# Substitutions in a nanobody against a phage tail assembly chaperone

The target is a phage tail assembly chaperone from Ralstonia solanacearum.

Target sequence: MSFKIALSETYRAPVEVTLPNEAGEAETSEFTAVFRRCTTTQLTELAEKSPRLVMAEVLAGWDGLVNGDGTAVPVTVDTRAALLEIPQALQALNQSFWTSVSTARAKN

Starting nanobody, numbered sequentially rather than by an antibody scheme: QVQLQESGGGLVQAGGSLRLSCTASGRTSKIVFMGWFRQAPGKDREFVAAIMWSGFYSDNAGSVKGRFTISRDNAKNTVYLQMNSLKPEDTAVYYCAALRGVGIGDEEEYDYWGQGTQVTVSS

Predicted starting complex, target first:
């Protein structure tokens, strides 16, 4: 498979979130985030910002995020805002984003 | 332009703990990450951990996850490496480094380096 100079506008990264369930037990779930591809200049500017501000700029969507009844959570203005209000989700998204840009640049 | 000074190395028995410090001075405004690398005798220098200058992200090499924690003191321009459950194979010279980009695992990307501090773990 050939490397493409013109990369896609977005890319996918795994997200792992751990939250207490209703019984107070830690529960880990996974979904896929869709992030906007950033230039090196944009990344250094984002590195000065809080996780909330970074996600407001780079989080384009997701796959595999479900409600308690197993139905998919659609990507909307309201669901995106609600997701970012969950502290553990915001932190997991921030971790996923910076891992995606930081470790991938070290490939040989 | 940027000077990095490590401290806190020394001799410790296996199972023990040490905390390394690295203080940055000079023109630090463009630093994105501070990181730690280590080099044992006869081996290549290897990534240990890095923390975003803002403090909102860090990562560790797999070999030290769960034992080493990197942190930053906002007031002191200083990063720390807390090393717990030390093993003889952790014996190395530990180097602090500063990165203006985001490739934290690649030592060739780092712009500034400290002189190193020796950590020796006896069995």
């Amino acid at each position: 498979m050939s490397f493409k100079i013109a990369l896609s506008e977005t890319y996918r990264a795994p997200v792992e979130v751990t939250l207490p369930n209703e019984a107070g037990e830690a529960e880990t779930s996974e979904f896929t985030a869709v992030f906007r591809r950033c230039t090196t200049t944009q990344l250094t500017e984002l590195a000065e910002k809080s996780p909330r501000l970074v996600m407001a700029e780079v989080l384009a969507g997701w796959d595999g995020l479900v409600n308690g009844d197993g139905t998919a959570v659609p990507v909307t203005v309201d669901t995106r805002a609600a997701l970012l209000e969950i502290p553990q989700a915001l932190q997991a998204l921030n971790q996923s984003f910076w891992t995606s840009v930081s470790t991938a640049r070290a490939k040989n | 332009q940027v000077q990095l000074q490590e401290s806190g190395g020394g001799l410790v028995q296996a199972g023990g703990s040490l905390r390394l410090s690295c203080t940055a001075s000079g023109r630090t405004s463009k630093i994105v990450f501070m990181g730690w690398f280590r080099q044992a005798p006869g081996k290549d220098r290897e990534f240990v951990a890095a923390i975003m200058w803002s403090g909102f992200y860090s990562d560790n090499a797999g070999s030290v996850k769960g034992r080493f924690t990197i942190s930053r003191d906002n007031a002191k321009n200083t990063v720390y490496l807390q090393m717990n459950s030390l093993k003889p194979e952790d014996t190395a010279v530990y180097y602090c480094a500063a990165l203006r980009g985001v490739g934290i695992g690649d030592e060739e990307e780092y712009d500034y380096w400290g002189q190193g501090t020796q950590v020796t773990v006896s069995s």

All structures and effects on binding here are computer predictions, not measurements.

## Y to N at position 57

In the binder's CDR2 loop, Y57 lies against target Q95, W98 and T99 and hydrogen-bonds to T99. What happens with a small, polar asparagine?

Result: Predicted affinity decreases sharply, and the mutant cannot be placed reliably on the target. Asparagine probably cannot cover the helix surface as the ring does. The starting sequence remains the working design.

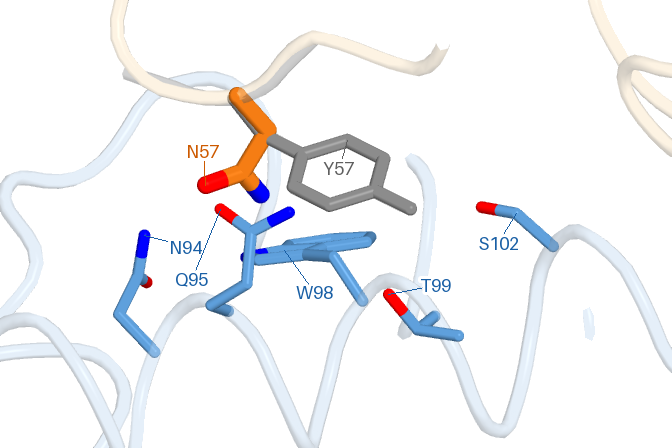
Y (gray) to N (orange) at position 57, overlaid on the earlier pose, with target Q95, W98 and T99 in blue. Only one of the repeated predictions is pictured each time, with dashes for its possible hydrogen bonds; the text counts only contacts that most of the models share.

## F to L at position 56

Binder F56 rests on target S50 and P51, and its backbone hydrogen-bonds to target N94. How does leucine, also hydrophobic, compare?

Result: There is a large decrease in predicted affinity, so F56 stays. No dependable pose emerges, leaving no contacts to explain the loss.

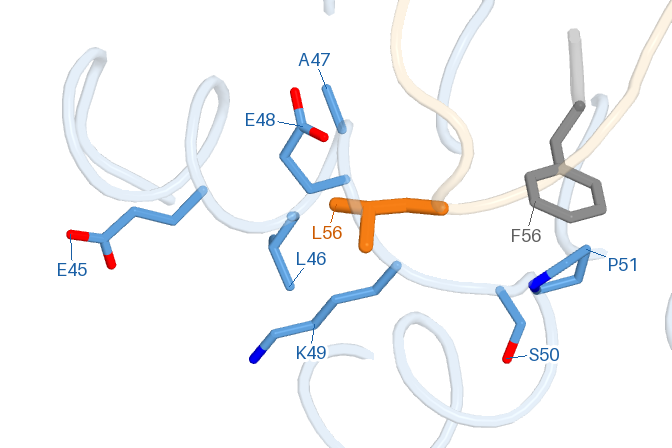
F to L at position 56, overlaid on the earlier pose, with target K49, S50 and P51.

## Y to L at position 57

What if leucine takes the place of binder Y57 against target Q95, W98 and T99?

Result: Predicted affinity decreases steeply and the binding mode becomes uncertain. Hydrophobicity alone seems insufficient here, perhaps because leucine lacks a broad, flat face. Y57 is retained.

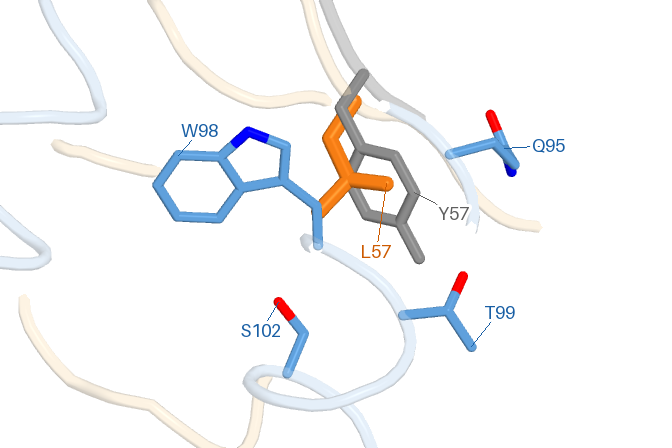
Y to L at position 57, overlaid on the earlier pose, with target Q95, W98 and T99.

## I to P at position 104

In the binder's CDR3 loop, I104 leans on target S102. What does proline do here?

Result: Predicted affinity decreases, and I104 stays. The mutant has no trustworthy pose, but proline restricts the backbone and removes its amide hydrogen, which may disturb the loop's fit.

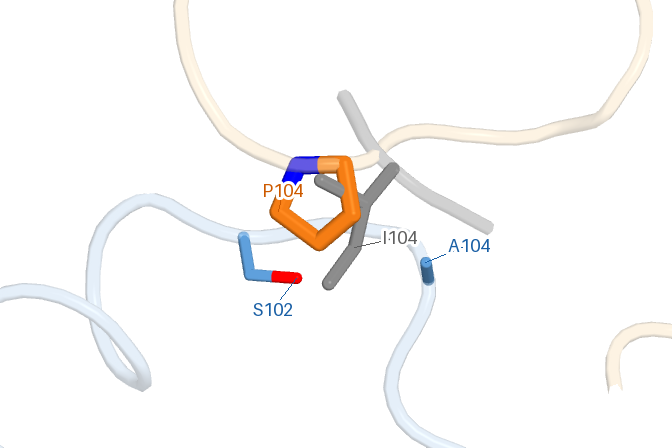
I to P at position 104, with target S102 and A104.

## F to N at position 33

Binder F33, in CDR1, only grazes target S102. How does the design respond to asparagine?

Result: Predicted affinity decreases greatly, with no clear docking arrangement. So faint a contact does not explain the loss; the ring may instead support the binder's own loops. F33 is kept.

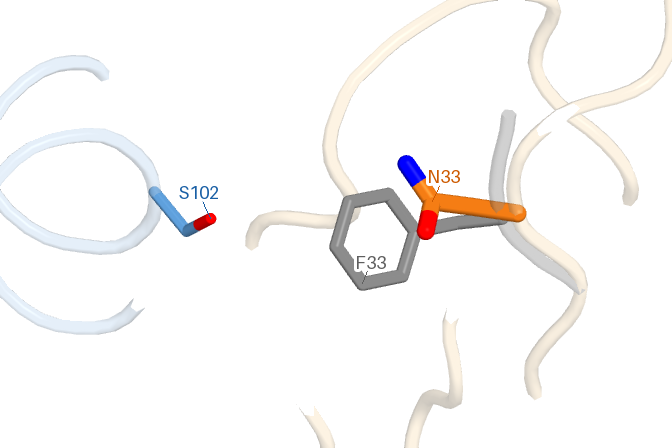
F to N at position 33, overlaid on the earlier pose, with target S102.

## S to R at position 54

Binder S54, in CDR2, just brushes target A47. What follows from a long, positively charged arginine?

Result: Predicted affinity increases, and this mutant becomes the working design. R54 forms a salt bridge with target E48, while binder G55 gains a backbone-to-backbone hydrogen bond with target A47. The charge pair probably helps seat the loop at the end of this helix.

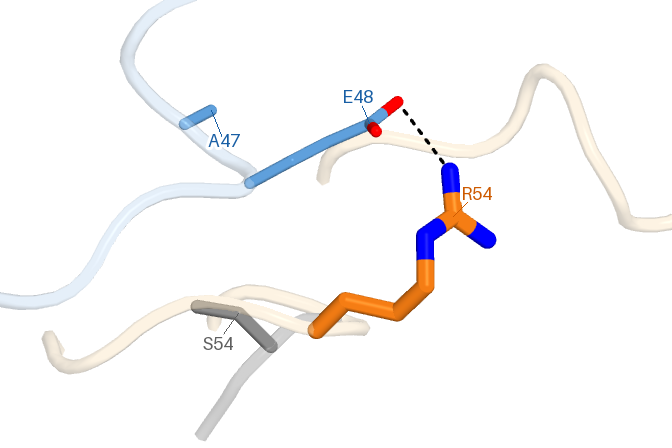
S to R at position 54, with target A47 and E48.

## I to T at position 104

Binder I104 contacts target S102. How does threonine, similarly branched but smaller and polar, fare?

Result: A large decrease in predicted affinity leaves I104 in place. The pose is unresolved, but together with proline this suggests that isoleucine's nonpolar bulk matters.

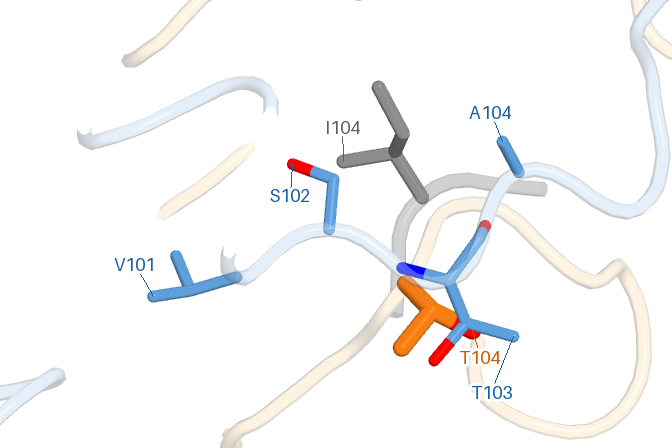
I to T at position 104, overlaid on the earlier pose, with target S102 and T103.

## G to D at position 105

Binder G105 makes only glancing contact with target A106. What does adding an aspartate side chain do?

Result: Predicted affinity increases, and D105 joins the working design. It sits against target T103 and hydrogen-bonds to the backbone of target A104. Binder I104 gains contact with target T103 and a backbone-to-backbone hydrogen bond with target S102, while binder R54 settles against target E48. Aspartate plausibly anchors a flexible stretch of CDR3.

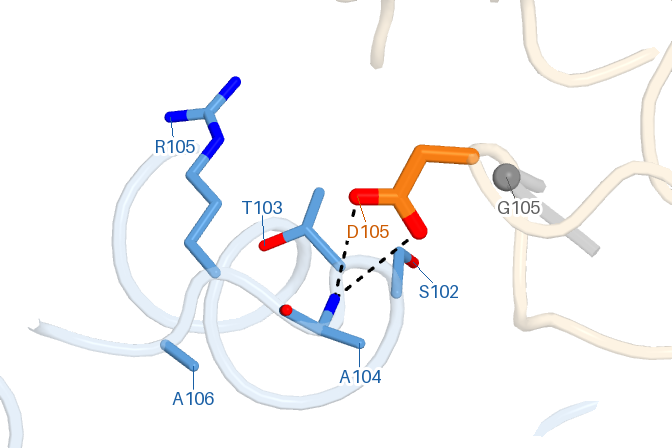
G to D at position 105, with target T103, A104 and A106.

## Y to T at position 57 and G to Q at position 103

Binder Y57 covers target Q95, W98 and T99, whereas binder G103 scarcely reaches target S102. What happens when they become threonine and glutamine, respectively?

Result: Predicted affinity decreases sharply, no reliable pose is found, and neither substitution is kept. Losing the ring would fit the earlier mutants at position 57, but glutamine may contribute too.

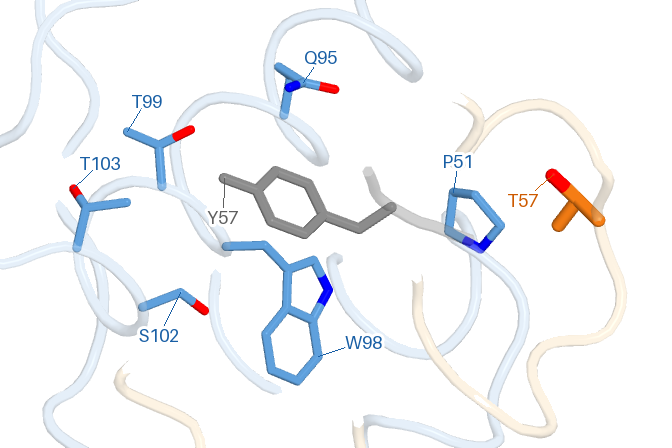
Y to T at position 57, overlaid on the earlier pose, with target Q95, W98 and T99.

## D to Y at position 105

Binder D105 touches target T103 and hydrogen-bonds to the backbone of target A104. How does a larger, aromatic tyrosine compare?

Result: Predicted affinity decreases, so D105 stays. Tyrosine lies against target S102 and T103, but the hydrogen bond disappears and binder I104 loses contact with target T103. A compact hydrogen-bond acceptor appears to suit this spot better.

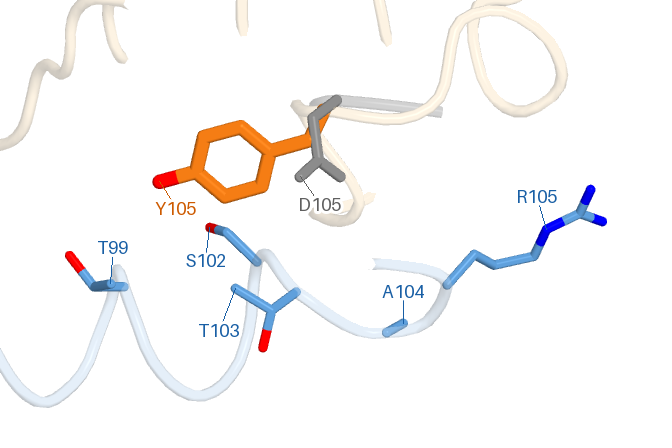
D to Y at position 105, with target S102, T103 and A104.

## Y to F at position 57 and D to L at position 59

Binder Y57 spans target Q95, W98 and T99, hydrogen-bonding to the last, and binder D59 forms a salt bridge with target R105. What comes of making them phenylalanine and leucine?

Result: Predicted affinity increases, and both substitutions enter the working design. F57 keeps the ring's packing without the hydrogen bond, while L59 only skims target Q95, T99 and T103. The salt bridge is gone, as is the hydrogen bond from binder V102's backbone to target S102. These contacts do not explain the gain, and neither substitution can be credited alone.

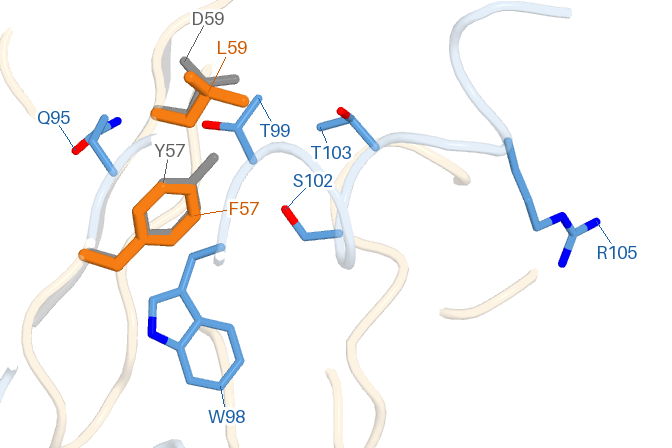
Y to F at position 57 and D to L at position 59, with target Q95, W98, T99 and R105.

## F to I at position 57 and E to Y at position 109

Binder F57 rests on target Q95, W98 and T99, while binder E109 has no lasting target contact. What do isoleucine and tyrosine do in their places?

Result: Predicted affinity decreases greatly, the pose is uncertain, and both are dropped. Their effects cannot be separated, though the loss again fits a preference for an aromatic ring at position 57.

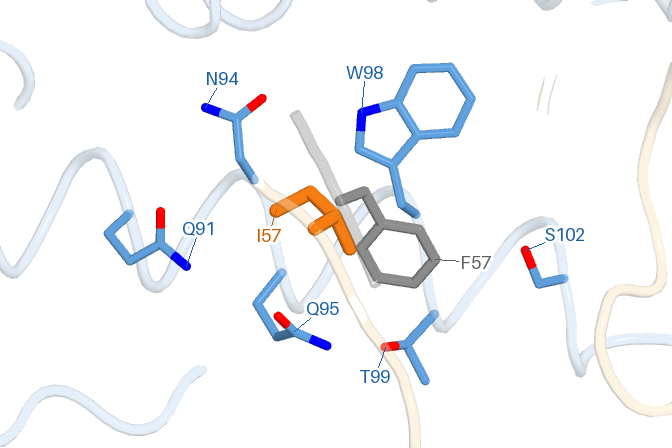
F to I at position 57, with target Q95, W98 and T99.

## G to P at position 55

Binder G55 shares a backbone hydrogen bond with target A47. What happens when flexible glycine becomes rigid proline?

Result: The decrease in predicted affinity is large, and G55 remains. Proline touches target A47 but has no amide hydrogen to donate, and the bond is lost. Binder F56 parts from target S50, although binder V102 regains its bond to target S102. Proline likely distorts the CDR2 turn.

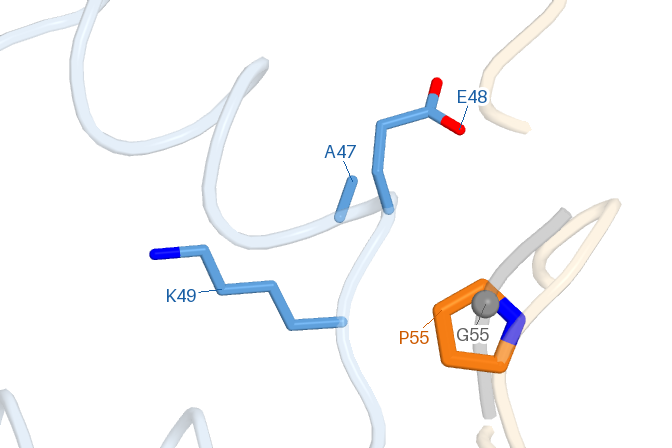
G to P at position 55, with target A47, E48 and K49.

## V to A at position 32

Binder V32, in CDR1, nestles against target T44. What is the effect of trimming it to alanine?

Result: Predicted affinity decreases steeply, so V32 is kept. Alanine makes no stable target contact. Binder R54 loses its salt bridge to target E48, binder G55 its bond to target A47, and binder V102 its contact with target L43, though binder G103 gains a backbone hydrogen bond with target S102. Valine seems to help position all three loops along the target helix around T44.

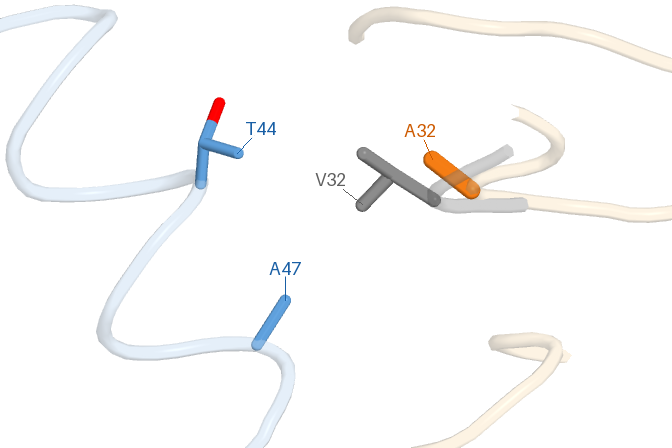
V to A at position 32, with target T44 and A47.

## D to N at position 106

Binder D106 has no persistent contact with the target. What does swapping its charge for a neutral amide do?

Result: Predicted affinity is essentially unchanged. Asparagine also makes no lasting contact, so the charge probably matters little. The working design keeps D106.

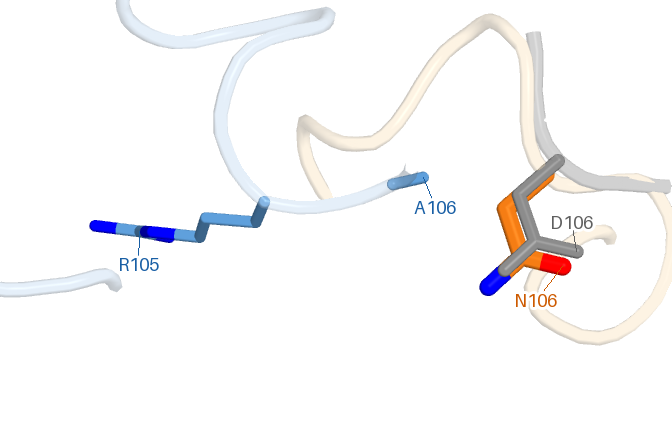
D to N at position 106, with target R105 and A106.

## F to N at position 56 and G to Y at position 103

Binder F56 now lies along target K49, S50 and P51, with its backbone bonded to target N94, and binder G103 lightly touches target S102. How do asparagine and tyrosine fare in their places?

Result: Predicted affinity stays about level, and neither is adopted. N56 retains only the contact with target P51 and the bond to target N94, while Y103 meets target R105. Both substitutions may be neutral, or one may offset the other.

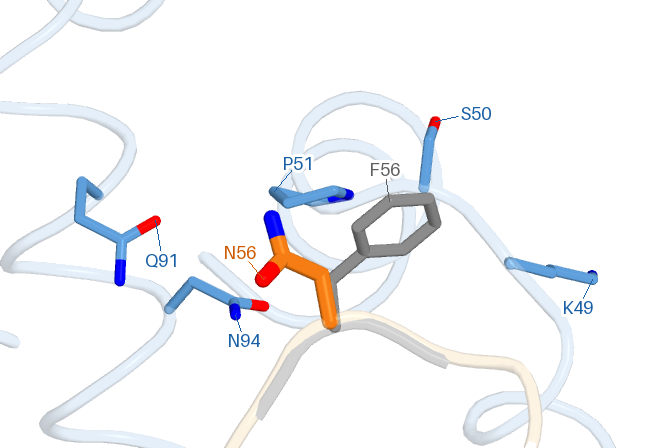
F to N at position 56, with target K49, S50, P51 and N94.

## G to R at position 55 and V to Y at position 102

Binder G55 bonds to the backbone of target A47, and binder V102 sits against target L43. What happens with the larger arginine and tyrosine?

Result: Predicted affinity decreases sharply, and both are discarded. R55 hydrogen-bonds to the backbone of target A47, E48 and K49, presses against A47 and E48, and forms a salt bridge with E48. Y102 touches target L43 and W98. However, binder V32, M52 and F56 lose their contacts with target T44, A47 and S50, respectively. Added bulk at either position may push the existing interface apart.

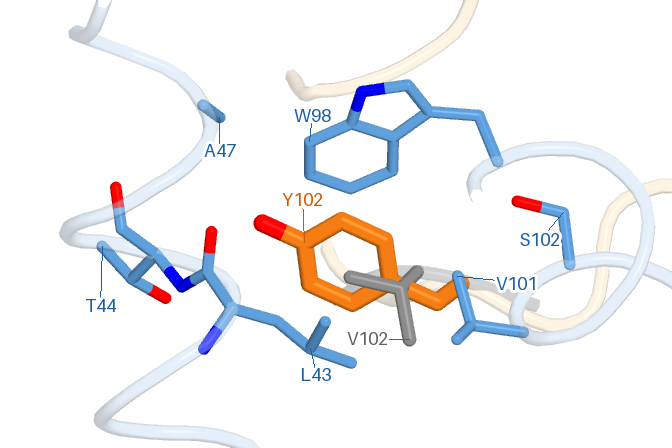
V to Y at position 102, with target L43, T44 and W98.

## F to V at position 56

Binder F56 contacts target K49, S50 and P51 and bonds through its backbone to target N94. What does a short, branched valine do?

Result: Predicted affinity hardly moves, and F56 stays. Valine preserves the contact with target P51 and the bond to target N94, suggesting that the ring is dispensable in this design. Leucine's poor showing, in the starting sequence, remains unexplained.

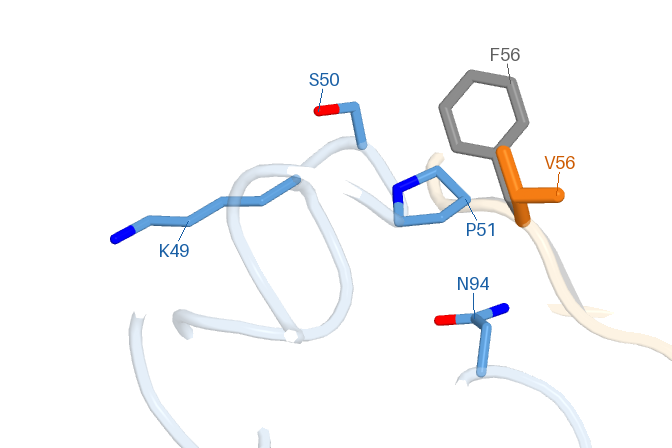
F to V at position 56, with target K49, S50, P51 and N94.

## The final design and what the predictions favor

The best design combines S to R at position 54, Y to F at position 57, D to L at position 59 and G to D at position 105. Its predicted affinity increases greatly over the start, and its interface is modelled with confidence.

Final sequence: QVQLQESGGGLVQAGGSLRLSCTASGRTSKIVFMGWFRQAPGKDREFVAAIMWRGFFSLNAGSVKGRFTISRDNAKNTVYLQMNSLKPEDTAVYYCAALRGVGIDDEEEYDYWGQGTQVTVSS

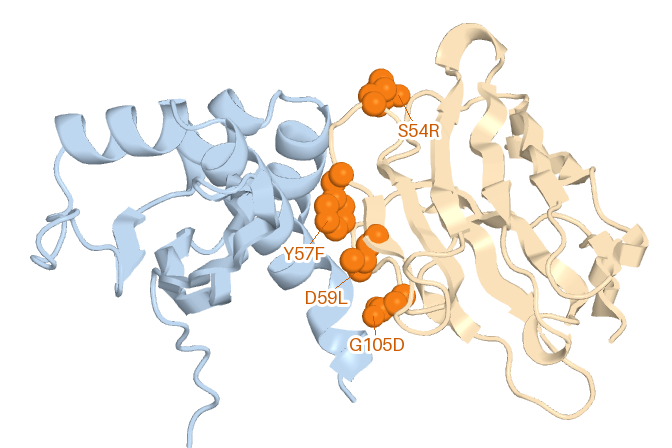
The final complex, with the target pale blue, the binder pale orange and side chains that differ from the start as orange spheres.

In the binder's CDR2, the predictions favor an aromatic ring at position 57 against target Q95, W98 and T99, a positive side chain at 54 for target E48, and glycine at 55 beside target A47. Binder M52 adds packing against target A47 and W98, and the backbone at positions 56 and 58 bonds to target N94 and Q95. Position 56 accepts phenylalanine or valine, while leucine at 59 is supported only in combination with F57.

In the other loops, they favor valine at 32 against target T44, phenylalanine at 33, isoleucine at 104 against target S102 and T103, and a compact aspartate at 105 beside target T103. Binder V102 supplies a nonpolar contact with target L43.

The predictions argue against nonaromatic residues at 57, proline at 55 or 104, smaller side chains at 32, 33 or 104, and tyrosine at 105. They also disfavor leucine at 56, at least in the starting sequence, and enlarging 55 and 102 together, which adds contacts at the expense of established ones.